# Side-chain replacements in a minibinder against a Bacillales RNase H type-1 domain protein

A loop phenylalanine near the N-terminus marks the binding site on the target, an RNase H type-1 domain-containing protein from Bacillales. Together with strand and helix residues, it forms a nonpolar patch, which a helical minibinder of 93 residues covered. All structures and binding outcomes described here came from computation, and none from experiment.

Target sequence: MKSKGIVKRVKKPSFWGNHEEKVPLELKEWVLNQYFSQGWLYIYCDSSCSKLNHGMSVACTYVGNGSVMVTQQLVYSPADVCGKNVFGELKSVIFALLNFSKYIETAHKGVTIYSDLDDIEMLLSKQIVFKKIDTLKTVQNELIDLFVKMQTENPELTIEVKYLTRQFKKHNPFMKASHNASRRLLKRS

Starting binder sequence: NDDDEDEDEESKKQLKALKKKAKLIINTVDKFVKKNLSGEKRRQGNRIVKNARGLKVFLQYQYDEDDLDERKDLIEQLKELLEEFIEQIEDVL

At the start, F58 and Y61 on binder helix 2 lay against a surface that included target F15, V68, V70, P173 and A177, while helix 3 reached target S14, N18 and K176. Each step altered the binder and was compared with the working design, the best one up to that point.

## Step 1: N46S/E90L

N46S/E90L was predicted to be tolerated. Neither position held a consistent contact with the target before or after replacement, although binder L55 lost its packing against target V68. The starting sequence remained the working design.

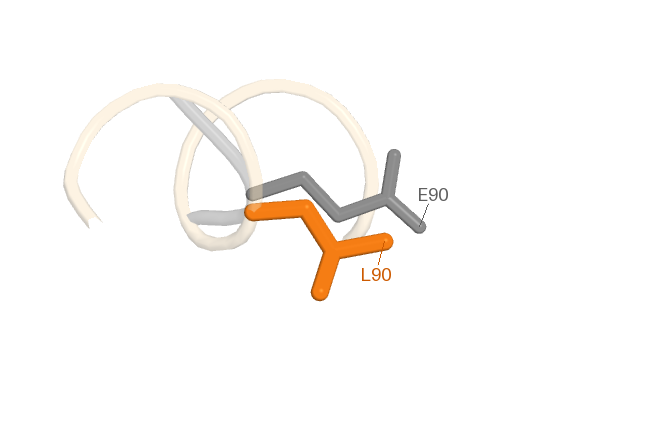
Binder replacement E90L, with the old side chain gray and the new one orange; target residues, blue in other close-ups, are too distant to appear. Here and below, any dashes link polar atoms that lie close in one sampled model; the description keeps to bonds found in a majority of the models.

## Step 2: E70G/E87D

Computed binding was essentially unchanged by E70G/E87D, and the pair was not kept. Glycine removed the salt bridge from binder E70 to target K176, while D87 formed one with target K8. The effects may have cancelled, or both may have been small.

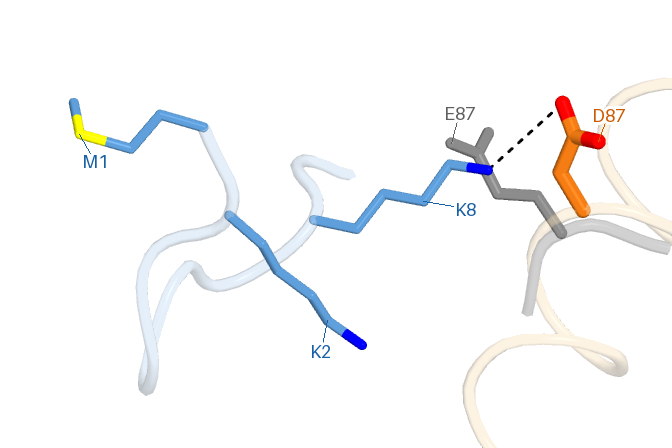
E87D with target M1, K2 and K8.

## Step 3: Q60L/D73N

Q60L/D73N left predicted affinity about level and was set aside. Binder position 60 hydrogen-bonded to target R184 through its backbone, which leucine could do equally well. Binder N73 kept the hydrogen bond to target N18 and added packing there, while F58 lost contact with target T61.

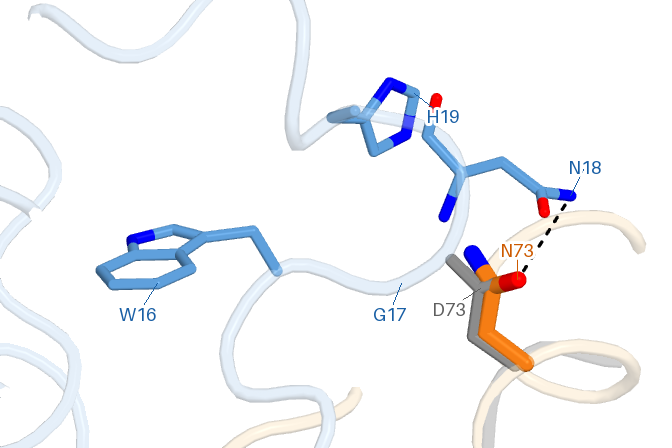
D73N beside target W16, G17, N18 and H19.

## Step 4: Q62L

Q62L gave a predicted gain and entered the working design. Glutamine had hydrogen-bonded to the backbone of target F15 and rested against P173. Leucine gave up that bond but packed against target F15, P173 and K176, retaining its own backbone hydrogen bond to K176. A compact, branched hydrocarbon plausibly suited the space between the two rings and the aliphatic stem of the lysine. The gain came despite loss of the contact between binder L55 and target V68.

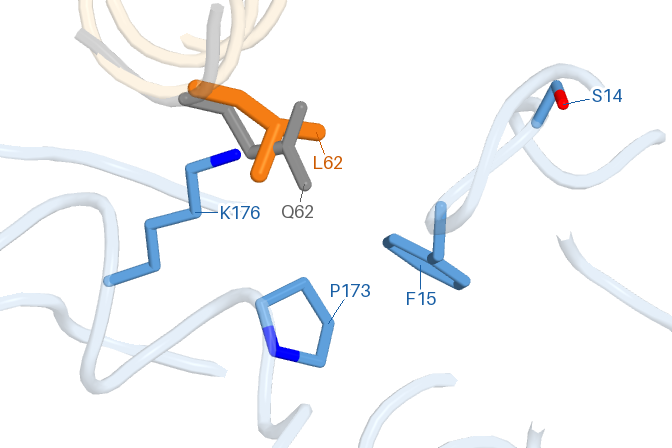
Q62L among target S14, F15, P173 and K176.

## Step 5: L62F/D91T

With L62F/D91T, computed binding went down sharply, and both replacements were discarded. Binder F62 touched the same target residues as leucine, whereas T91 lost the packing and salt bridge that D91 made with target K8. Either a poorer fit of the rigid ring or the missing charge pair could have contributed; the step did not separate them.

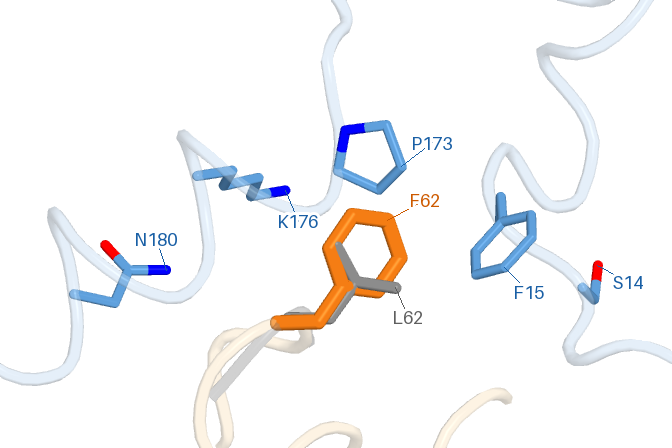
L62F with target S14, F15, P173, K176 and N180.

## Step 6: G54F

G54F was predicted to be damaging, so glycine stayed. Binder G54 had only grazed target V68 and M69. Phenylalanine packed against M69, but binder K50 lost its own contact with that residue, N51 lost its hydrogen bond to target S67, and D91 stopped packing against target K8. The added bulk probably kept helix 2 from lying close to the target strand.

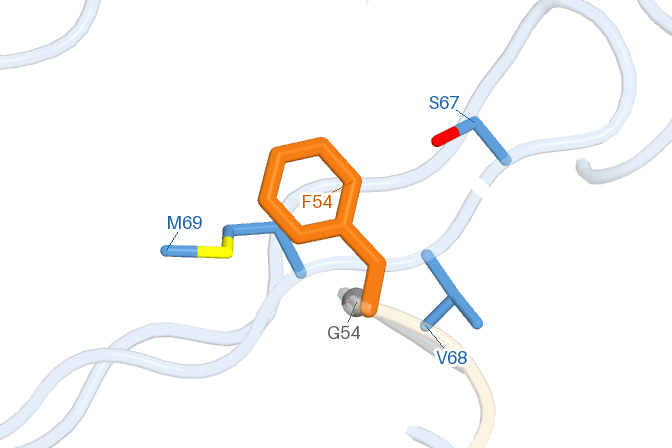
G54F facing target S67, V68 and M69.

## Step 7: G54W/L62M

A large predicted loss followed G54W/L62M, which was rejected. Tryptophan reached target M69 and, as with phenylalanine, the same contacts of binder K50, N51 and D91 disappeared. Binder M62 still touched target F15 and P173 but lost both packing and the backbone hydrogen bond to K176, and the binder shifted on the target. This was consistent with crowding at position 54, though methionine may have added to the loss.

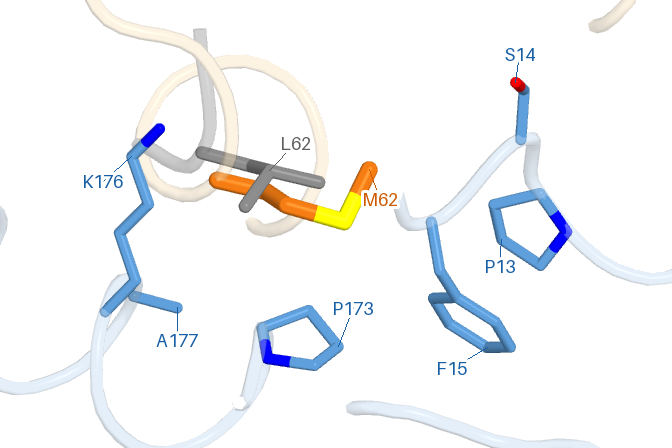
L62M near target F15, P173, K176 and A177.

## Step 8: R47Y/L93P

R47Y/L93P made little difference to computed binding and was not adopted. Binder R47 had been only marginally in contact with target E105, and tyrosine instead hydrogen-bonded to the backbone of target N65. The binder's terminal residue 93 made no lasting contact in either form, while D91 lost its packing against target K8.

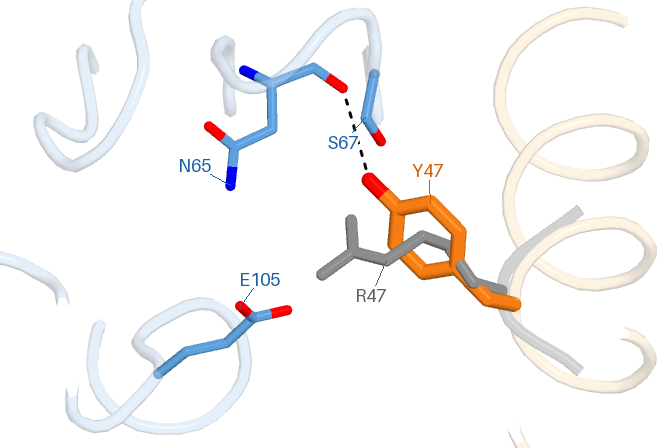
R47Y with target N65, S67 and E105.

## Step 9: Q77N/E84D

Predicted affinity increased with Q77N/E84D, and both replacements joined Q62L in the working design. Each shortened a side chain by one methylene while preserving its functional group. Binder N77 retained the packing on target S14 and the hydrogen bond to its backbone; D84 stayed against target K11 and added a salt bridge to R9.

Elsewhere, binder L55 regained target V68 and D73 bonded to the backbone of target N18, while D91 lost its contacts with target K8. The shorter side chains may have seated helix 3 better along this basic loop, but neither was tested alone.

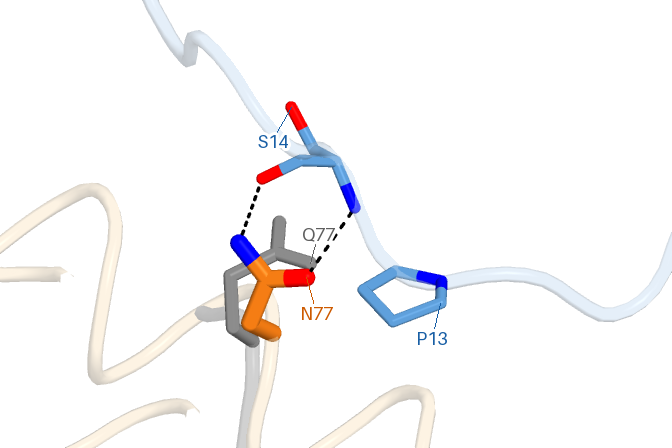
Q77N next to target P13 and S14.

## Step 10: K50R

K50R was predicted to be neutral, and lysine was retained. Both side chains lay against target M69, as might be expected of two long, positively charged residues with similar aliphatic stems.

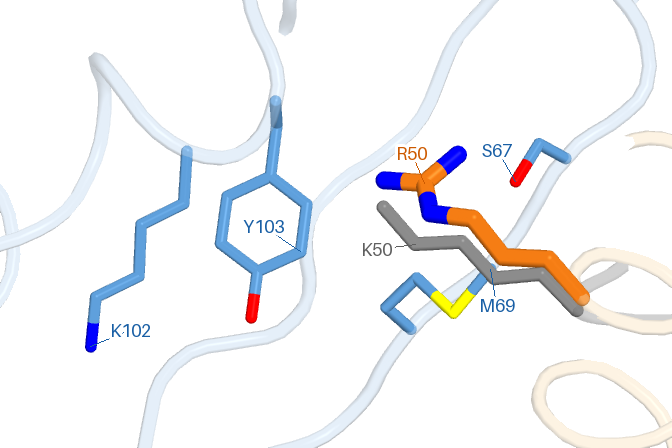
K50R with target S67, M69, K102 and Y103.

## Step 11: V57Y/F58Y

The V57Y/F58Y variant was expected to bind about as well as the working design and did not replace it. Binder V57 had brushed target V70, whereas Y57 found no stable partner. Y58 preserved the nonpolar contacts of phenylalanine, also touched target T61, and hydrogen-bonded to the backbone of target P173; binder Y61 lost its packing against target N180. The pocket appeared to accept a hydroxyl, perhaps with the cost of burying it offsetting the new bond.

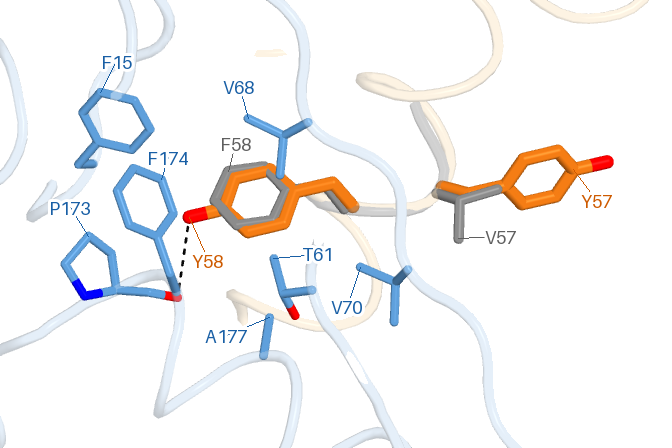
V57Y/F58Y with target F15, T61, V68, V70, P173, F174 and A177.

## Step 12: N51M/D73Y

Predicted affinity decreased steeply with N51M/D73Y, and the pair was dropped. Methionine exchanged the hydrogen bond from binder N51 to target S67 for packing alone. Y73 kept the contacts of aspartate with target G17 and the N18 backbone, and added packing on N18.

Binder N77 gained target P13, but L55 lost it, L62 stopped packing on target K176, and Y63 lost its bond to the target G17 backbone. These scattered changes suggested that one or both larger side chains disturbed the overall fit.

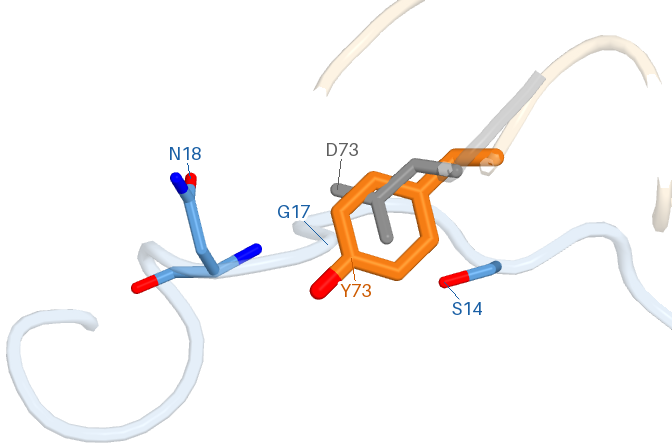
D73Y beside target S14, G17 and N18.

## Step 13: Y63H/D73L

Y63H/D73L was predicted to be tolerated but was not carried forward. Binder Y63 had packed on target G17 and hydrogen-bonded to the S14 and G17 backbones, whereas histidine made only glancing contacts. L73 stayed on target G17 without the bond to N18. Binder L59 took over from L55 at target P13, and Y61 lost packing on target N180. The lost hydrogen bonds to the loop therefore seemed dispensable.

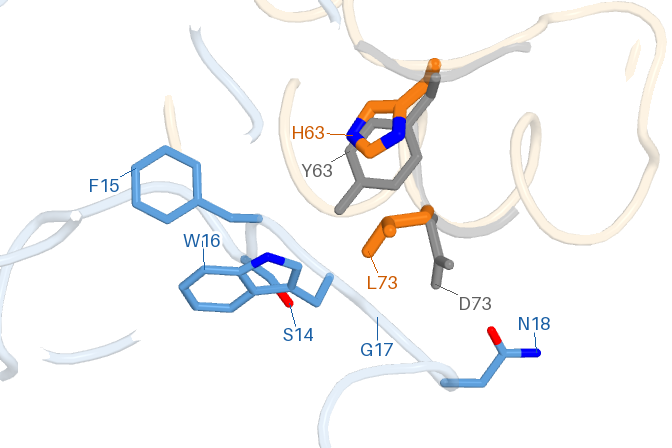
Y63H/D73L along target S14, F15, W16, G17 and N18.

## Step 14: N77T/E87R

Computed binding held steady with N77T/E87R, leaving the working design as it was. Threonine packed against target P13 and S14 but lost the hydrogen bond to the S14 backbone. Arginine replaced the salt bridge between binder E87 and target K11 with a close pair of positive charges. The contacts did not explain why this carried no clear penalty.

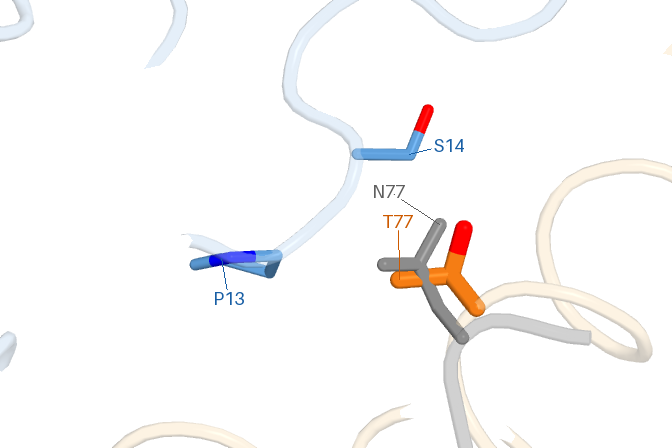
N77T with target P13 and S14.

## Step 15: N51H

N51H produced neither a clear predicted gain nor a loss, and asparagine stayed. Histidine packed against target S67 instead of hydrogen-bonding to it, and binder E80 gained a salt bridge to target R9. Loss of the S67 bond alone was thus unlikely to account for the result of N51M/D73Y.

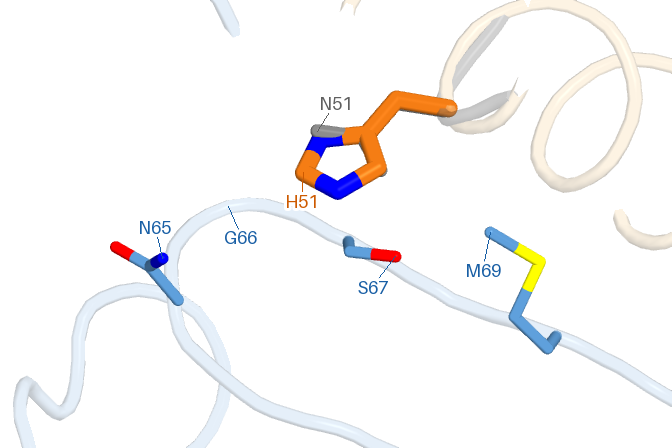
N51H near target N65, G66, S67 and M69.

## Step 16: F58I/Y61F

The F58I/Y61F variant was expected to be a much weaker binder and was rejected. It could not be placed reliably on the target, so its contacts were unknown. Binder F58 had filled the pocket beside target F15, while Y61 had covered target V70, A177, N180, A181 and R184 and hydrogen-bonded to Q72. Removing the ring at 58, the hydroxyl at 61, or both probably undermined this central anchor.

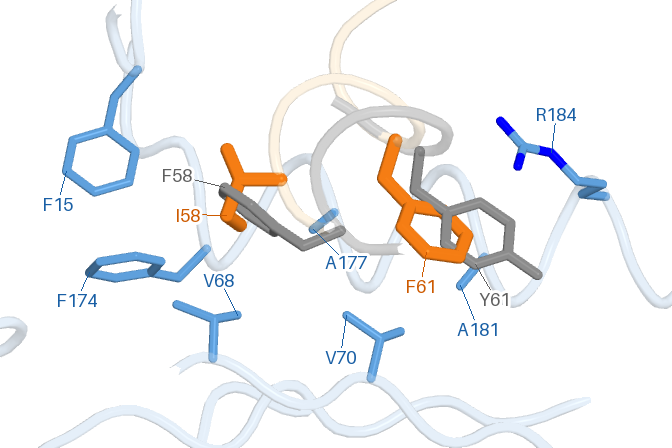
F58I/Y61F with target F15, V68, V70, F174, A177, A181 and R184.

## The Q62L/Q77N/E84D design

The best design overall carried Q62L/Q77N/E84D. It was expected to be a stronger binder than the starting sequence, and its interface was modelled with confidence.

Final binder sequence: NDDDEDEDEESKKQLKALKKKAKLIINTVDKFVKKNLSGEKRRQGNRIVKNARGLKVFLQYLYDEDDLDERKDLIENLKELLEDFIEQIEDVL

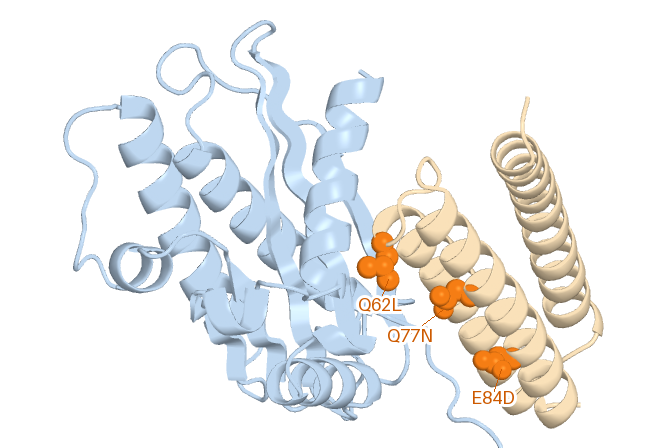
The final complex, with the target pale blue, the binder pale orange and the side chains that differ from the start as orange spheres.

## What the target wants from a binder

The predictions favored a nonpolar core on binder helix 2. Position 58 suited phenylalanine or tyrosine in the pocket formed by target F15, V68, V70, P173, F174 and A177. Tyrosine at 61 lay along the target helix and bonded to target Q72. Leucine at 62, against target F15, P173 and K176, was the only replacement predicted to be advantageous on its own.

Around this core, the predictions favored glycine at binder position 54, close to the target strand, and the short polar pair N77 and D84, facing target S14 and the basic R9 and K11. Binder positions 47, 50, 60, 63, 70 and 87 accepted the replacements tried, and a new hydrogen bond or salt bridge did not reliably raise computed binding.

The clearest thing to avoid was a large aromatic side chain at binder position 54. The predictions also strongly disfavored F58I/Y61F, L62F/D91T, G54W/L62M and N51M/D73Y, although each of these large losses could be assigned only to the pair.